Student: The surface this nanobody covers is a patch of helices and neighbouring loops on the REP-associated tyrosine transposase from Pseudoalteromonas.

The target sequence is: MRYKRMLEAGACYFFTVNLEDRSQHLLVENIELLRRVYSKVAKKHPIKTIAIVIMPDHLHVIWQLPKGDNNYAMRRRLIKSGFSRELPATEFCNKSRIAKGERGIWQPVIGSIKLEMKKT

The starting nanobody is: QVKLEESGGGSVQAGGSLRLSCAASGHISSYPNMGWFRQVPGKEREGVARISIKYGYTWYADSVRDRFTISQDNAKNTVYLQMNSLKLEDTAIYYCTLRQYSSSTGGSSERVWGQGTQVTVSS

Modelled complex:
Amino acid sequence: MRYKRMLEAGACYFFTVNLEDRSQHLLVENIELLRRVYSKVAKKHPIKTIAIVIMPDHLHVIWQLPKGDNNYAMRRRLIKSGFSRELPATEFCNKSRIAKGERGIWQPVIGSIKLEMKKT
Amino acid sequence: QVKLEESGGGSVQAGGSLRLSCAASGHISSYPNMGWFRQVPGKEREGVARISIKYGYTWYADSVRDRFTISQDNAKNTVYLQMNSLKLEDTAIYYCTLRQYSSSTGGSSERVWGQGTQVTVSS
């Protein structure tokens, strides 16, 4: 009988990420980009996706990270920046968005309260 | 190679209506975005309306909101722009466009334009 060792489960984290311009539908209009960036980050920095809801202007996610790994913020930042970097600048956003970089696409996360659930 | 076949332009009196259509063919991804830009000579192209084909979410420029309606044919990658209550300032060349993420270039965004259709609104 053969066993493969699975990564030990660590704490769960959940959060919401919002677009800066809530009248835009960037997440669904660029869903193939979002999925590609998400997958790339999850391969480099392991994530177990417990639940995800992608709305046109925001997403909700629950992640379980490996035991001893609390760096959900780095994973979130890499996904946000990877998505923002590849968006067509001239179609969806004005010139001030380009000048703001990631803050031109996404709202600051600090203003969103997230219930972090850590393994006990 | 994606091709866009446009139809529907023409001349109309202010307050009138026109309907544009655009059919996409060729290598189309699962989640293309289609719509129209317009251009008045001497000005930059501006977005008019777009729709996410798979999901049906729409976007409209403020100048056309509540007068124009973009829709799709469920059977194909064909979109329609119903243009009601037309104004003189709606006179422009209207370009159908499709944007998608290409699998052959590692998922880079690509955009295709139609040949353009003249819409003329007179008083």

What kind of evidence do we have?

Tutor: All structures and binding outcomes here are computed predictions, with no affinity measurements behind them. Each variant is compared with the parent, the best design so far.

Student: Is binding to the target enhanced by Y31E+Y57H+R99Y?

Tutor: No, predicted binding is greatly diminished. In the parent, binder Y31 rests on target I31 and E32 and hydrogen-bonds to R35, while binder Y57 covers target H25, V28 and P56. Binder R99 hydrogen-bonds to target N30, lies against P88 and F92, and forms a salt bridge with E91. The variant cannot be placed reliably, and with three contact sites changed, no single mutation takes the blame.

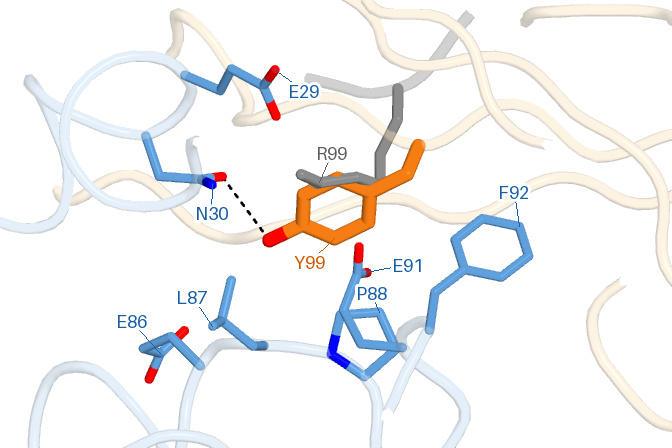
R99Y near target N30, P88, E91 and F92, with the old side chain gray, the new one orange and target residues blue. These views use one predicted model apiece and draw its polar contacts as dashes; the discussion ignores those that don't recur across predictions.

Student: Does S30N+Y101F+G106L retain, exceed or fall short of the parent's binding?

Tutor: It falls far short in the prediction. Binder S30 and G106 only graze target E32 and R36, respectively, whereas binder Y101 lies against target N30, E32 and L33 and hydrogen-bonds to N30. Phenylalanine keeps the ring but lacks the hydroxyl, and leucine restricts a flexible loop. Either could matter, but there is no dependable pose to check.

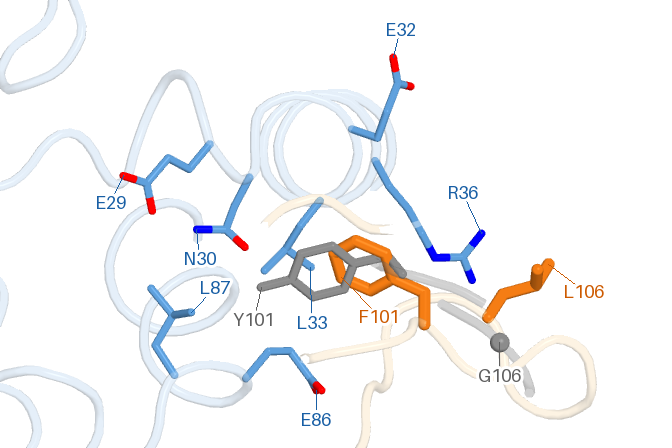
Y101F and G106L near target N30, E32, L33 and R36.

Student: Is S30Y+S109N a poorer binder than the parent?

Tutor: Yes, it is predicted to be much poorer. Binder S30 just brushes target E32, as binder S109 does target P88, and the variant has no trustworthy placement. Such faint contacts do not explain the loss.

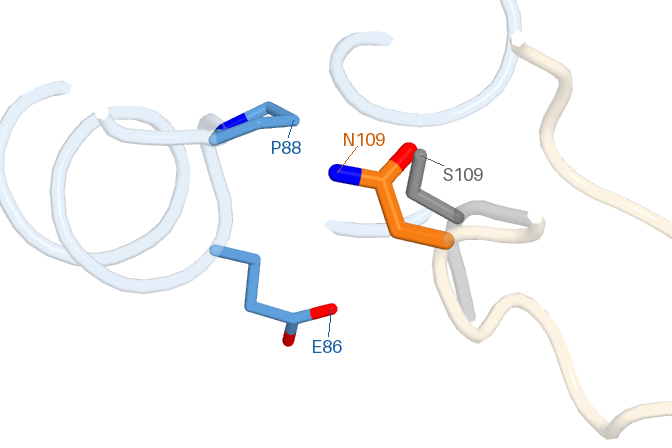
S109N beside target E86 and P88.

Student: Does Y55R+R99Q hurt or help binding?

Tutor: It hurts predicted binding badly. In the parent, binder Y55 rests on target V28, a nonpolar contact that arginine may suit less well. Glutamine at binder 99 can still hydrogen-bond but cannot form the salt bridge to target E91. The new pose is uncertain, and the two effects cannot be separated.

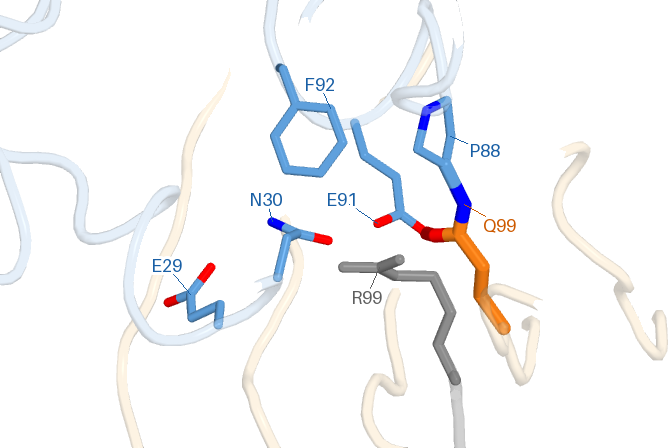
R99Q among target N30, P88, E91 and F92.

Student: Would R50V+R99K+S109G be a gain or a loss for binding?

Tutor: A large predicted loss. Binder R50 hydrogen-bonds to target Q24, pairs with E29 and leans on F92. Valine is short and can make neither polar interaction. Lysine preserves the charge at binder 99, and glycine loosens the loop at 109. Position 50 is a reasonable suspect, though no reliable pose confirms it.

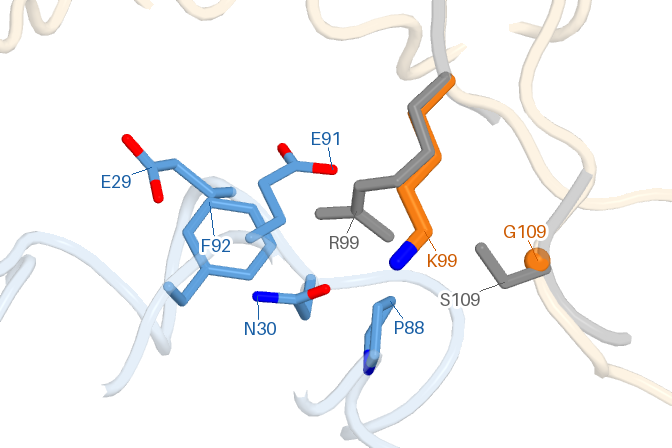
R99K and S109G overlaid on the parent's pose, near target N30, P88 and E91.

Student: Does R50Y+R99V enhance binding?

Tutor: No, modelled binding is sharply diminished. The two binder arginines pair with target E29 and E91, and both replacements are neutral. The variant finds no clear placement, perhaps because those acidic side chains lose nearby positive charge.

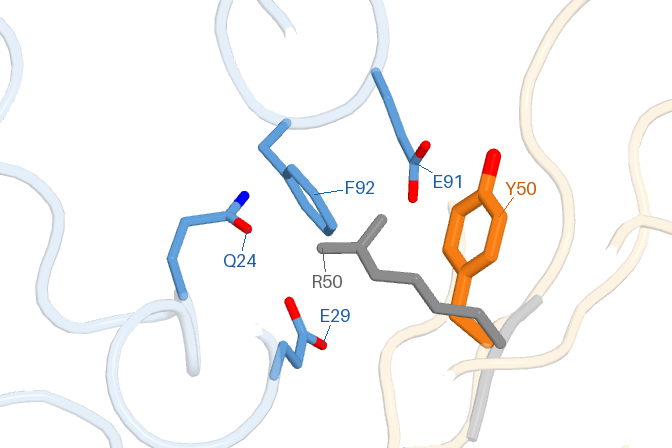
R50Y overlaid on the parent's pose, near target Q24, E29, E91 and F92.

Student: Does R50I+S109R+R111Y match the parent's binding, exceed it or fall short?

Tutor: It is predicted to fall far short. The mutations remove the charges through which binder R50 and R111 pair with target E29 and E91. A new arginine at binder 109, where serine only skims target P88, does not rescue the variant. Its geometry is unresolved, but the location of a charge may matter.

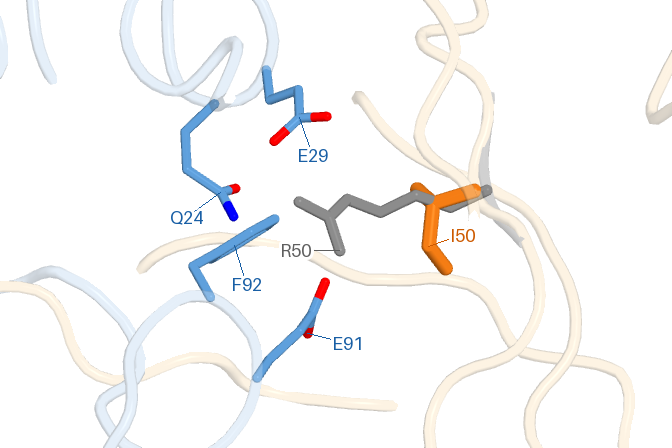
R50I superimposed on the parent's pose, with target Q24, E29, E91 and F92.

Student: Is Y55F+G107D a poorer binder than the parent?

Tutor: Yes, a far poorer one by prediction. Phenylalanine could in principle keep binder Y55's contact with target V28. Binder G107 hydrogen-bonds through its backbone to target R36, and although aspartate might attract that arginine, it may disfavor a backbone shape that glycine allows. Without a credible pose, this remains an inference.

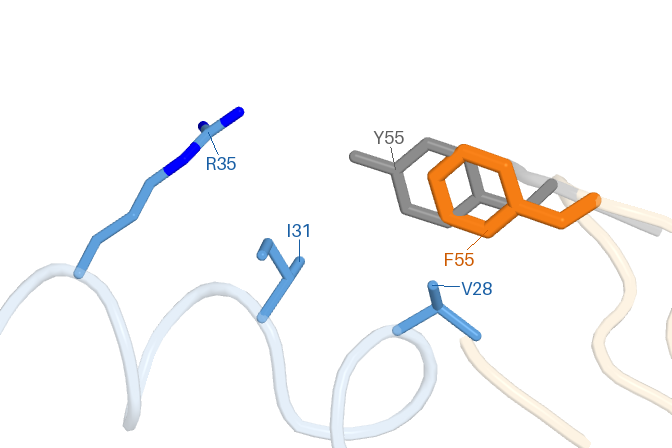
Y55F near target V28, I31 and R35.

Student: Say whether Y31D+W59T hurts or helps binding.

Tutor: It helps predicted binding, and this variant becomes the parent. Bulky binder W59 hardly reaches target S23 and Q24, whereas the smaller T59 hydrogen-bonds to target H25 and sits against F92. Binder framework residue F37 also gains contact with target T90. Binder D31 gives up tyrosine's packing and its hydrogen bond to target R35, and only grazes V28 and I31. The contacts suggest that threonine allows a closer fit, but neither mutation is tested alone.

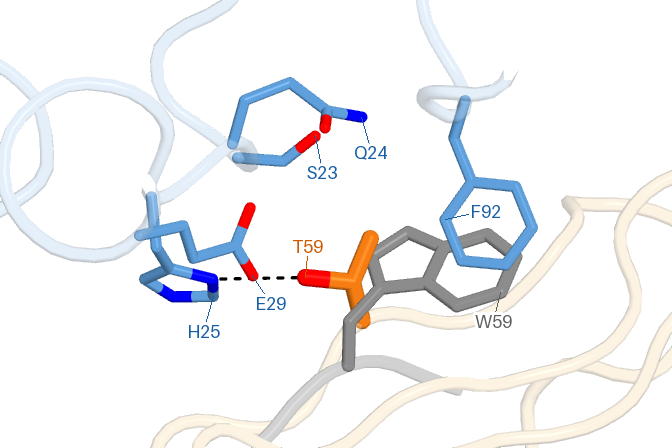
W59T near target S23, Q24, H25 and F92.

Student: On that parent, would R50V+R99H+Y101L be a gain or a loss?

Tutor: A heavy computed loss. Binder R50 now forms salt bridges with both target E29 and E91, which valine cannot do. Histidine at binder 99 is mostly neutral, and leucine at 101 lacks the ring and hydroxyl that tyrosine presents around target N30. No convincing pose emerges, and all three may contribute.

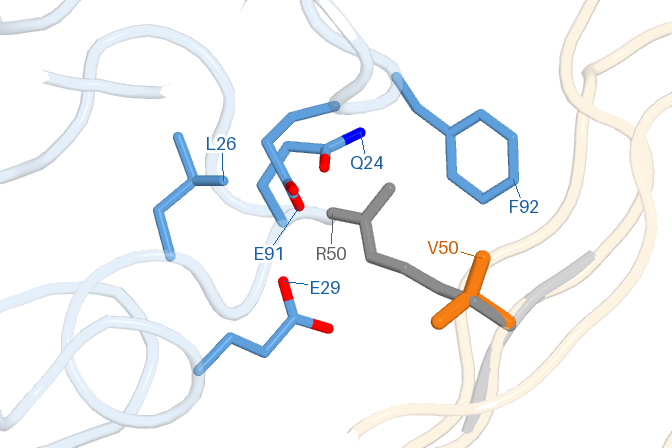
R50V laid onto the parent's pose, near target Q24, E29, E91 and F92.

Student: Is binding enhanced by Y101F+S109K?

Tutor: No, it is predicted to be greatly diminished. Binder S109 has no stable contact in this parent, so suspicion falls on binder Y101's hydrogen bond to target N30. Both variants containing Y101F lack a reliable pose, which is consistent with a useful hydroxyl, although each carries other changes.

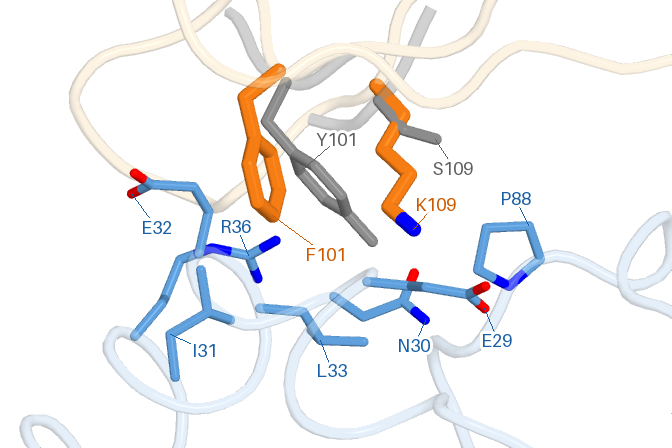
Y101F and S109K overlaid on the parent's pose, with target N30, E32, L33 and P88.

Student: Does T59W+S103T+S104P retain, exceed or fall short of the parent's binding?

Tutor: It falls far short in the model. Restoring tryptophan removes the binder threonine that meets target H25 and F92. Binder S103 and S104 make no lasting contacts, but proline could reshape their loop, CDR3. The variant's placement is uncertain, whereas the starting design docks with W59, so tryptophan may not be the whole explanation.

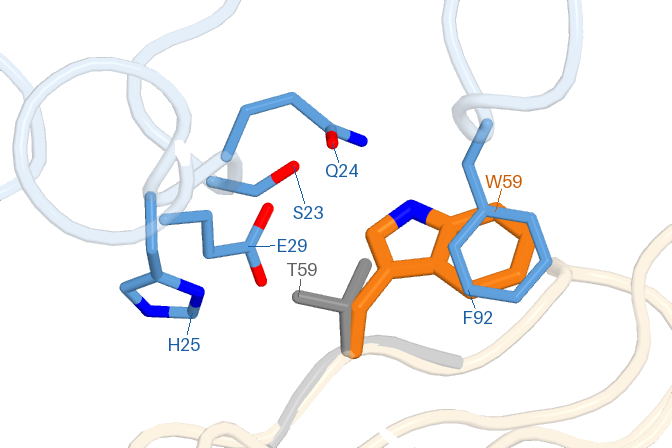
T59W superimposed on the parent's pose, near target Q24, H25 and F92.

Student: Is R50K+R99N+R111S a poorer binder than the parent?

Tutor: No, it is a better predicted binder, and all three mutations carry forward. Binder K50 keeps the hydrogen bond to target Q24, the salt bridges with E29 and E91, and the contact with F92. Binder N99 still touches target P88 but loses arginine's links to N30 and E91. Binder S111 gives up the bonds to target T90 and E91 and only skims that loop.

Elsewhere, binder F37, S52 and T97 gain contacts with target F92, E29 and T90, respectively, while the salt bridge from binder E44 to target K95 disappears. Smaller side chains may let the surfaces settle together, with one well-placed positive charge serving both glutamates. The credit belongs to the set.

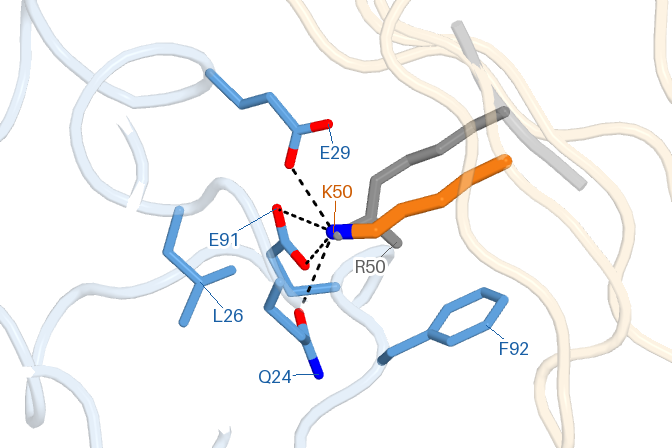
R50K among target Q24, E29, E91 and F92.

Student: Does N33S+S111L+V112R hurt or help?

Tutor: It hurts predicted binding severely. Binder N33 rests against target E29 and hydrogen-bonds to its backbone, while the shorter serine holds no steady contact. Binder L111 gains packing on target T90, but R112 loses valine's light touch there. Losing the backbone hydrogen bond is a plausible cause, though it is not isolated.

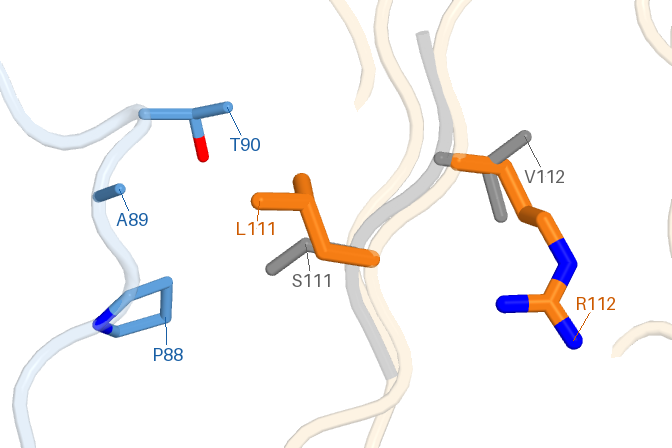
S111L and V112R beside target P88, A89 and T90.

Student: Would S52K+S109F be a gain or a loss?

Tutor: A predicted loss. Binder S52 simply rests on target E29, while K52 adds contact with V28, a hydrogen bond to the E29 backbone and a salt bridge with E32. Binder F109 lies against target P88 and T90, where serine only brushes P88. Binder K50 also gains packing on target E29, and binder T58 a backbone hydrogen bond to target H25.

However, binder F37, Y55 and Y57 lose their contacts with target T90, V28 and H25, respectively, and binder D31 comes close to the like-charged target E32. The lost aromatic packing and the repulsion may outweigh the additions.

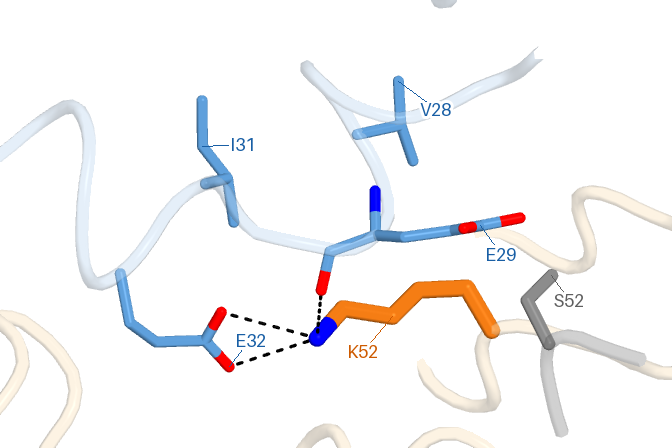
S52K near target V28, E29, I31 and E32.

Student: Is binding enhanced by S52E+Y101W?

Tutor: No, computed binding is strongly diminished. Glutamate at binder 52 would put a negative charge beside target E29. Tryptophan at binder 101 is larger than tyrosine and lacks its hydroxyl, so it may fit poorly against target N30, E32 and L33. Both ideas rest on the parent, since the variant has no dependable pose.

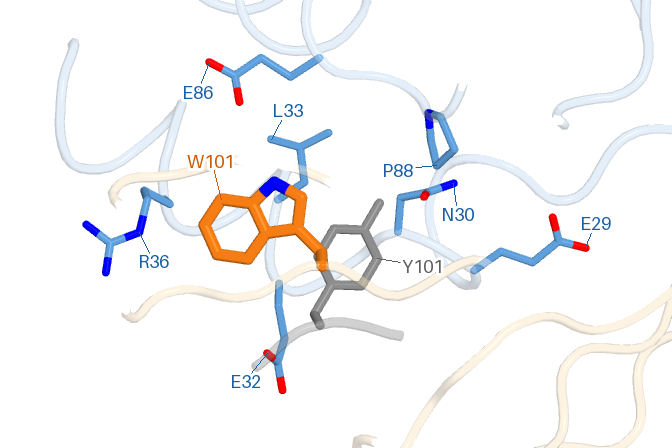
Y101W near target N30, E32, L33 and R36.

Student: Does T97D+S108E+S109D retain the parent's binding, exceed it or fall short?

Tutor: It is expected to fall far short. Binder T97 sits against target T90, while binder S108 and S109 lightly touch target R36 and P88. The variant cannot be positioned with confidence. Three added negative charges may be unwelcome on a surface that already carries E29, E32 and E91.

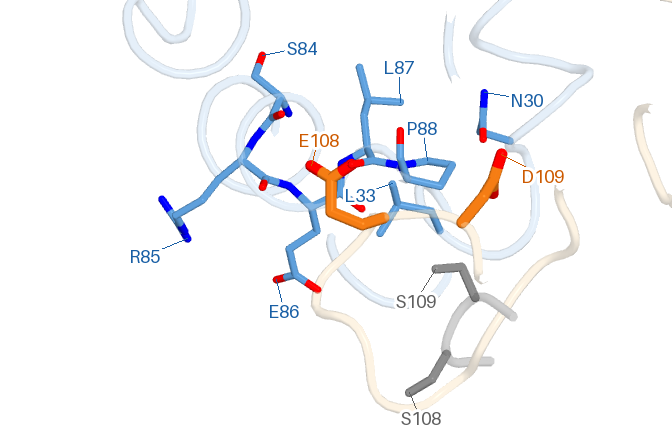
S108E and S109D overlaid on the parent's pose, near target L33, R85, E86 and P88.

Student: Which design comes out best overall?

Tutor: The one carrying Y31D+R50K+W59T+R99N+R111S. It is predicted to bind far better than the start, with moderate confidence in its modelled interface.

Its sequence is: QVKLEESGGGSVQAGGSLRLSCAASGHISSDPNMGWFRQVPGKEREGVAKISIKYGYTTYADSVRDRFTISQDNAKNTVYLQMNSLKLEDTAIYYCTLNQYSSSTGGSSESVWGQGTQVTVSS

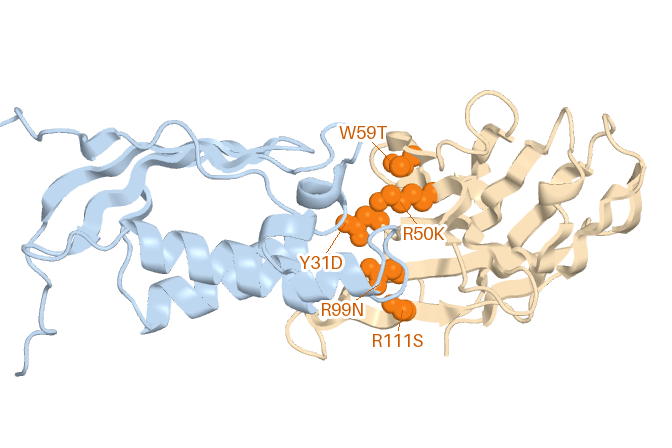
The whole final complex, with the target pale blue, the binder pale orange and side chains that differ from the start as orange spheres.

Student: What does this target want from a binder?

Tutor: The predictions favor a positive side chain at binder 50, lysine in the best design, reaching target Q24, E29, E91 and F92. They favor keeping binder N33 at the backbone of target E29, binder Y101 with its ring and hydroxyl by target N30, and the aromatic binder Y55 and Y57 over target V28. Compact residues at binder 59, 99 and 111 do well in combination, while binder F37, T97 and W113 meet the target loop around T90.

They disfavor neutral replacements at binder 50, long charged residues at 52, and a cluster of added acids in CDR3. They also caution against gaining contacts at the expense of existing aromatic packing. Because every variant combines mutations, these preferences for individual positions remain inferences.